Student: What is the target, and where does the binder sit?

Tutor: It is bacterial ribonuclease H, which cuts the RNA strand of RNA–DNA hybrids. The site is a mostly helical surface with flanking loops, mixing aromatic, polar and charged side chains. All structures and binding effects here are computed, not measured.

Student: We start from these sequences.

Target: MWTDGACRGNPGPGGWGYISRSASGDESSQYDAEQQTTNNRMELMAVIEALRSLPGSSQVQLFSDSQYVIKGMKEWIVGWQRRGWRKSDGKPVVNDDLWKQLIEIAALHEIQWEWVRGHSGHEENERCDGLANRAIDEASWAP

Binder, a 63-residue minibinder: MSREEKIERIFQLIKEMKTAHSSAKSYVENNSDEEEQKEFVGNSSDVIKDAAEEILELLEELQ

Folding the sequences together gives this model.
């Protein structure tokens, strides 16, 4: 699976997209937009919706160029859960609503999280960037 | 937890702190959005702080 989010302004209009490819080579994709959001929220949404699209418990290799998503899943979640979704200063974790959804859907699957450097010629990631931007362009509130 | 297990956990926590530091530094260098930088650095800083607190607890138990 490949995921990407985009935002025009931060905060501002944003979109997300994913590409899912099965072992047999069948592809599916989806994208959508939000009028007022952030880049990190769109990156999270792309992964959440990609995983929700999968039937049952699946074995997934997930590619993302978002260090925020990858480090959150690998490094930050343990501390967040231990502190009841609060930062060390007592403030709520940013995007805790989406992080909770991601953890819940991710628990259904066996996921290999793969970080890819953005804009380094990865065709599927470039296609996802195109889907995220297309979502913004096609939105009913777009100019 | 045995004495040896506590020592091993301390070394692991130090590795996690070094990784969190490197990740935050790399993120700031590769991302220009100040709010995203602050959020990422804050999350990494919390990892480092939590690791330091656990190291201190383990060291007190080893005295």
């Amino acid at each position: 699976m490949w995921t990407d989010g985009a935002c025009r302004g931060n905060p501002g209009p944003g979109g997300w997209g994913y590409i899912s490819r099965s072992a047999s080579g069948d592809e599916s994709s989806q994208y959508d937009a939000e009028q007022q959001t952030t880049n990190n929220r769109m990156e999270l949404m792309a992964v959440i919706e990609a995983l929700r699209s999968l039937p049952g418990s699946s074995q997934v290799q997930l590619f993302s160029d978002s260090q925020y998503v990858i480090k959150g899943m690998k490094e930050w979640i343990v501390g967040w859960q231990r502190r009841g979704w609060r930062k060390s200063d007592g403030k709520p974790v940013v995007n805790d609503d989406l992080w909770k959804q991601l953890i819940e859907i991710a628990a259904l699957h066996e996921i290999q999280w793969e970080w890819v450097r953005g804009h380094s010629g990865h065709e599927e990631n470039e296609r996802c960037d195109g889907l995220a931007n297309r979502a913004i362009d096609e939105a009913s509130w777009a100019p | 937890m045995s004495r040896e297990e506590k020592i091993e956990r301390i070394f692991q926590l130090i590795k996690e702190m070094k990784t969190a530091h490197s990740s935050a530094k790399s993120y700031v260098e590769n991302n220009s959005d100040e709010e995203e930088q602050k959020e990422f650095v804050g999350n990494s800083s919390d990892v480092i702080k939590d690791a330091a607190e656990e190291i201190l607890e383990l060291l007190e138990e080893l005295q």

Each round is compared with the reference, the best design so far. What does F40L do?

Tutor: The binder's F40, in helix 2, rests against the target's Q67, Y68, K71 and W76. Leucine is predicted to weaken binding greatly. No reliable bound arrangement emerges, suggesting that this patch needs more than simple hydrophobicity.

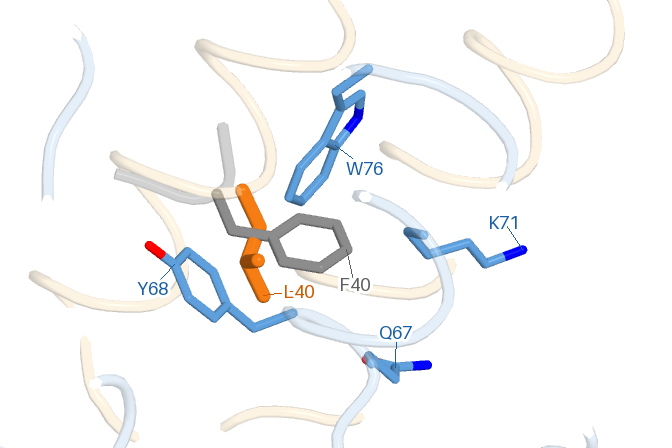
F40L beside the target's Q67, Y68, K71 and W76, with the old side chain gray, the new one orange and target residues blue. These views use one predicted model apiece and draw its polar contacts as dashes; only those that persist from model to model count as bonds in the text.

Student: And S32G?

Tutor: S32 lies in a binder loop, with no lasting target contact. Predicted binding is about the same. Glycine makes no steady contact either, so the starting design stays the reference.

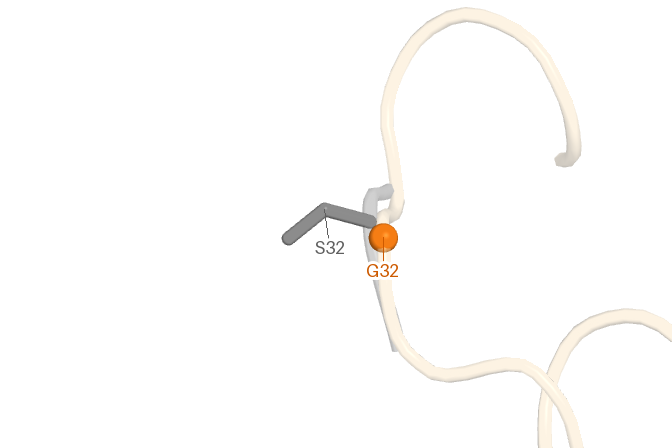
S32G, with no target residue near enough to draw.

Student: What about D46I?

Tutor: In helix 2, D46 forms a salt bridge with the target's R83 and hydrogen-bonds to its S88, backbone included. The variant is predicted to bind more weakly. Isoleucine only grazes R83, and losing those polar bonds is the likely cost.

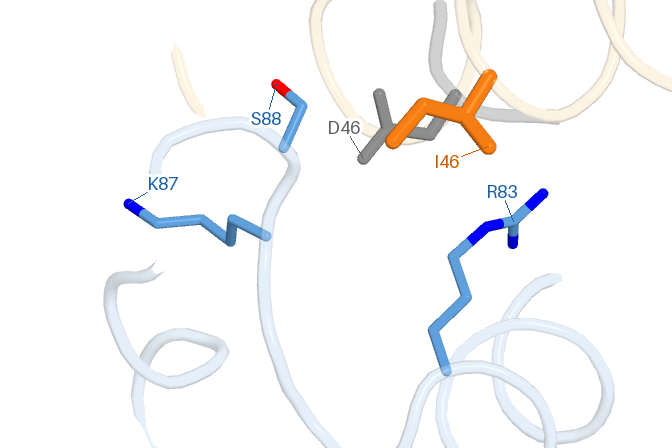
D46I with the target's R83, K87 and S88.

Student: How does E39D fare?

Tutor: The binder's E39, also in helix 2, hydrogen-bonds to the target's Y68 and lies against Y68 and V94. Aspartate comes out ahead in the prediction and joins the reference. It keeps only the V94 contact, but the binder's S26 gains a hydrogen bond to the target's Q67, and its E36 bonds to the target's N40, backbone included. Perhaps the shorter side chain lets its neighbours settle better.

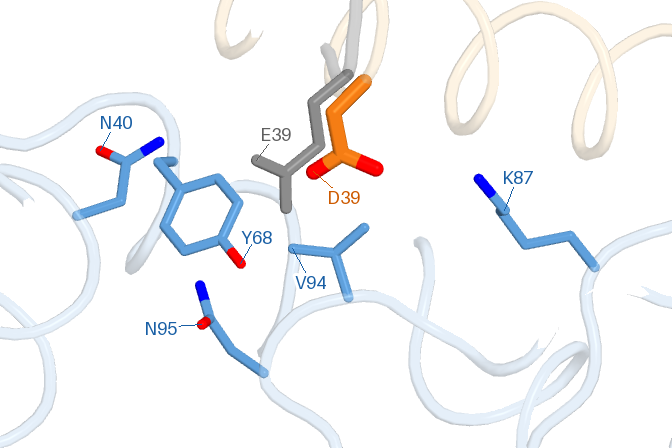
E39D with the target's N40, Y68, K87, V94 and N95.

Student: What happens with S26N?

Tutor: S26, in helix 1, now has that bond to Q67. The prediction is essentially level. Asparagine makes the same bond, apparently an even trade, and serine stays.

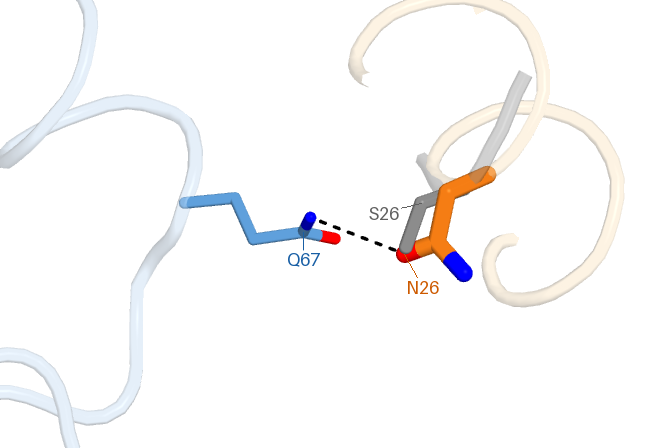
S26N with the target's Q67.

Student: And V47F?

Tutor: V47, in helix 2, just brushes the target's E75 and W76. Phenylalanine is predicted to strengthen binding, so the reference now carries E39D/V47F. The ring lies against E75, probably covering surface that valine cannot reach, although the binder's S26 loses its bond to Q67.

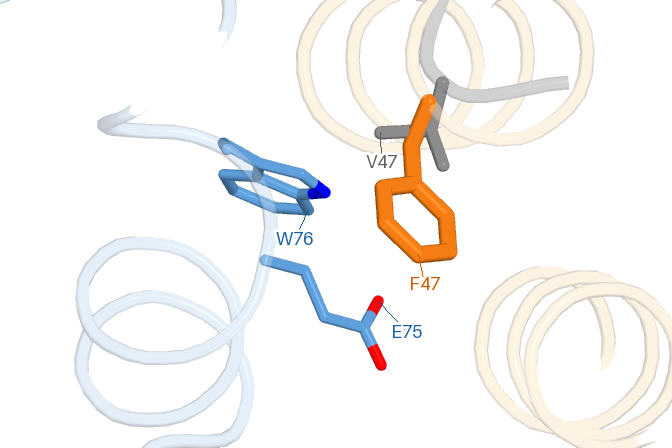
V47F with the target's E75 and W76.

Student: What does F47L do to that position?

Tutor: It replaces the ring resting on the target's E75, and it comes out behind in the prediction. Leucine still contacts E75, so the contacts alone don't explain this. A broad, flat face may fit better.

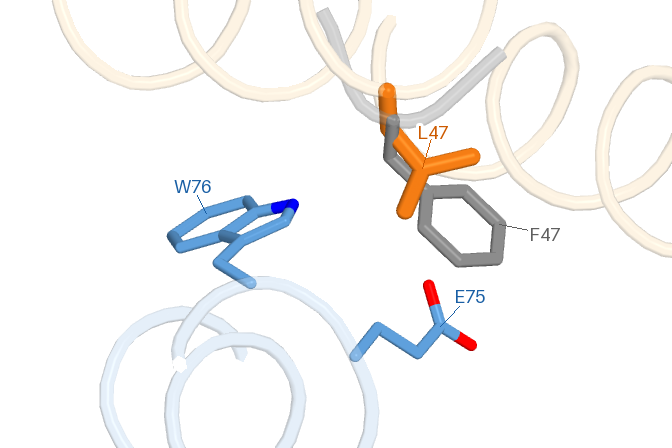
F47L with the target's E75 and W76.

Student: How about A20T/N43D together?

Tutor: A20, in helix 1, lightly touches the target's K71 and E75, while N43, in helix 2, sits against its W76 and W80. The pair is predicted to bind far more weakly. Yet T20 hydrogen-bonds to E75, and D43 keeps the tryptophan contacts while adding a salt bridge to K87. The binder's F47 also reaches W76, and its D50 pairs with R82. These gains don't explain the drop. Burying a charge beside tryptophans could be costly, but neither change is isolated.

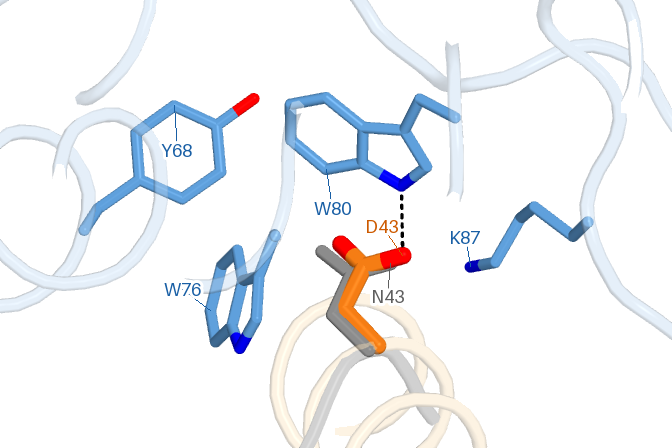
N43D with the target's Y68, W76, W80 and K87.

Student: And S26D?

Tutor: In this reference, S26 only skims the target's Q67. Predicted binding hardly moves, so serine remains. Aspartate hydrogen-bonds to Q67 and forms a salt bridge with the target's R117, but shedding water to make them may cancel the benefit.

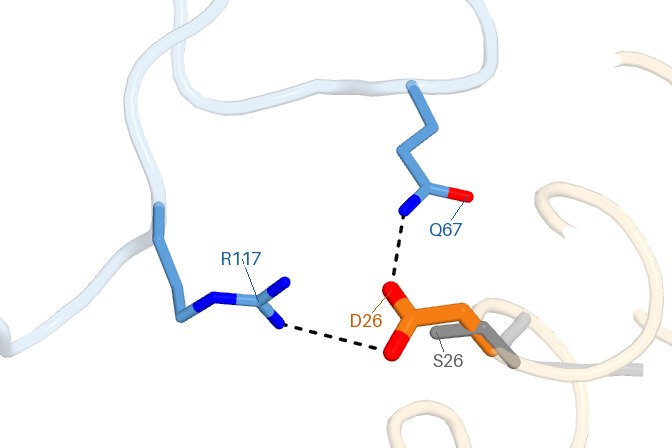
S26D with the target's Q67 and R117.

Student: What comes of S23D/A51N?

Tutor: S23, in helix 1, hydrogen-bonds to the target's K71, and A51, in helix 2, has no persistent target contact. This design is predicted to bind more tightly, and both changes enter the reference. D23 lies against K71 and forms a salt bridge with it, while N51 stays out of steady contact. The charge pair is a plausible reason, though the two changes are never separated.

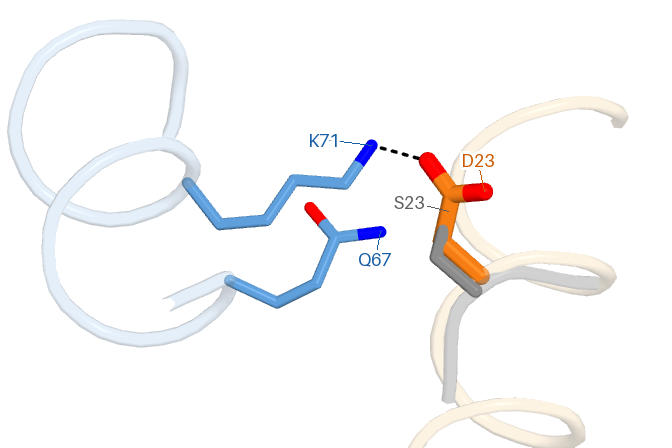
S23D with the target's Q67 and K71.

Student: What about E36L/S44V?

Tutor: Both are in helix 2. E36 hydrogen-bonds to the target's N10 and N40, and S44 grazes its W76. Together the changes are predicted to weaken binding. L36 only brushes the asparagines, and V44 remains marginal at W76. The binder's D33 gains a bond to N10, but its Y27 loses one to the target's N40. The broken polar network may be responsible, though V44 could contribute.

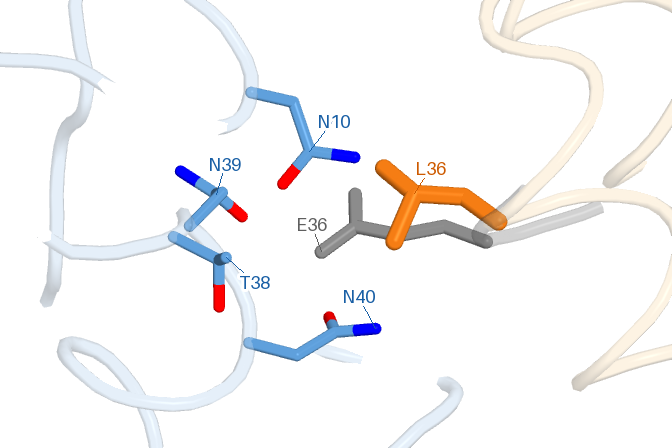
E36L with the target's N10, T38, N39 and N40.

Student: And F47H?

Tutor: F47 still leans on the target's E75. The prediction puts histidine behind. It keeps that contact, and the binder's D46 settles against the target's S88, so no lost contact accounts for it. Taken with valine and leucine, this suggests that a large, nonpolar ring suits the spot.

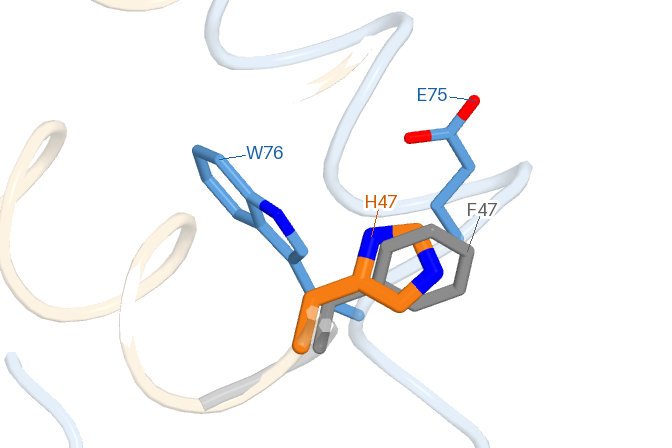
F47H with the target's E75 and W76.

Student: How does A20V do on its own?

Tutor: A20 has only glancing contact with the target's K71 and E75. With valine, the design is predicted to bind more weakly. The contacts remain glancing, and the binder's D46 again rests on S88, leaving the cause unclear. Valine and threonine both branch near the backbone, which helices tolerate less well than alanine, so that might matter in both rounds at this position.

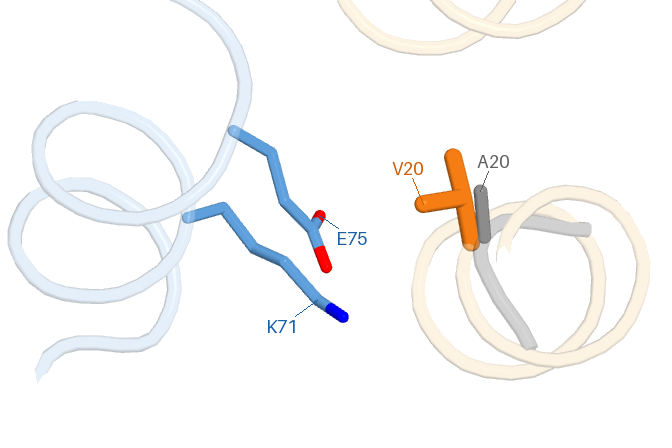
A20V with the target's K71 and E75.

Student: What does D23Y do?

Tutor: D23 holds the salt bridge to the target's K71. Tyrosine is predicted to weaken binding. It lies against both Q67 and K71 but has no charge to pair, which supports the idea that charge matters more here than added surface.

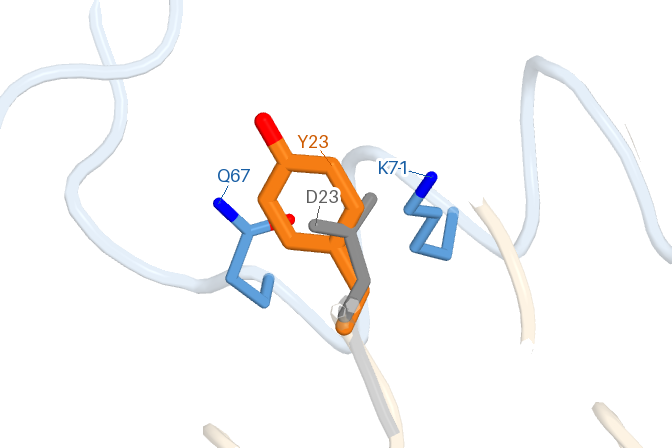
D23Y with the target's Q67 and K71.

Student: And F40A?

Tutor: The binder's F40 still spans the target's Q67, Y68, K71 and W76. Alanine comes out far behind in the prediction. Only the W76 contact survives there. The binder's S26 and Y27 pick up Q67, but its D33 leaves N10, its E36 loses its bonds to the target's N40, and its D23 ends up near the like-charged E75. The ring seems to position the wider interface.

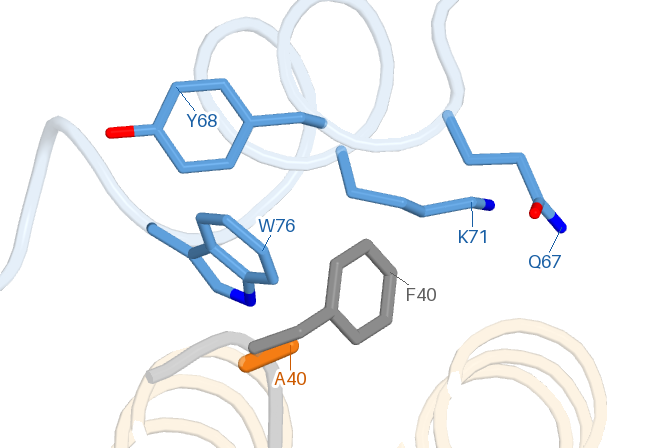
F40A with the target's Q67, Y68, K71 and W76.

Student: What about F40T?

Tutor: It replaces the same ring on the same patch, and is predicted to bind more weakly. Threonine retains only W76, while the binder's Y27 meets Q67. The contacts don't reveal why it suffers less than leucine, but no replacement tried appears to reproduce the ring's fit.

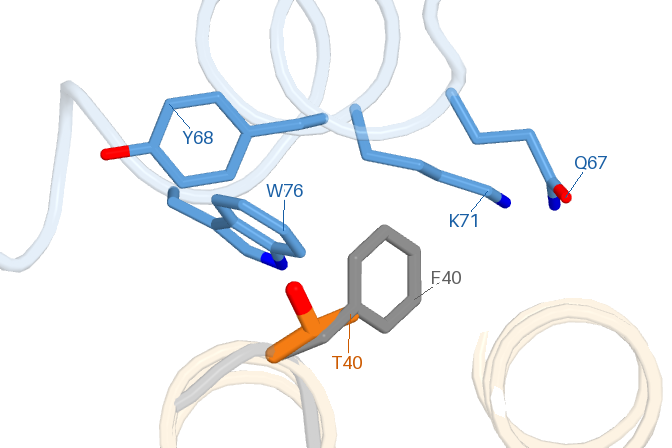
F40T with the target's Q67, Y68, K71 and W76.

Student: Which design is best overall?

Tutor: The reference carrying S23D/E39D/V47F/A51N. It is predicted to bind far more tightly than the start, with a confidently modelled interface.

Its sequence: MSREEKIERIFQLIKEMKTAHSDAKSYVENNSDEEEQKDFVGNSSDFIKDNAEEILELLEELQ

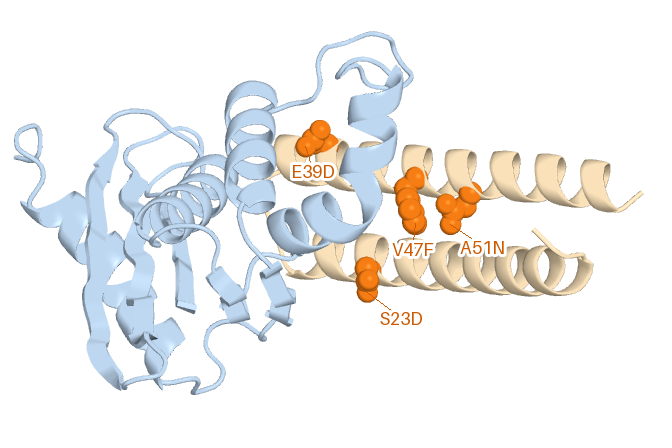
The whole final complex, with the target pale blue, the binder pale orange and side chains that differ from the start as orange spheres.

Student: So what does this target want from a binder?

Tutor: The predictions favor phenylalanine at binder position 40, against the target's Q67, Y68, K71 and W76, and another at 47, against E75. Around these they favor acidic side chains: D23 pairing with the target's K71, E36 bonding to its N10 and N40, D46 bonding to its S88, and the short D39 beside its V94. The best model also keeps the binder's D50 paired with R82 and R83, and its neutral N43 against W76 and W80, though neither is tested alone.

They argue against replacing either phenylalanine with something smaller, trading the acids at 23 and 46 for bulky uncharged residues, putting valine at 20, or making the paired changes A20T/N43D and E36L/S44V. Binder positions 26 and 32 tolerate the changes tried, and an extra hydrogen bond or salt bridge does not by itself guarantee tighter predicted binding.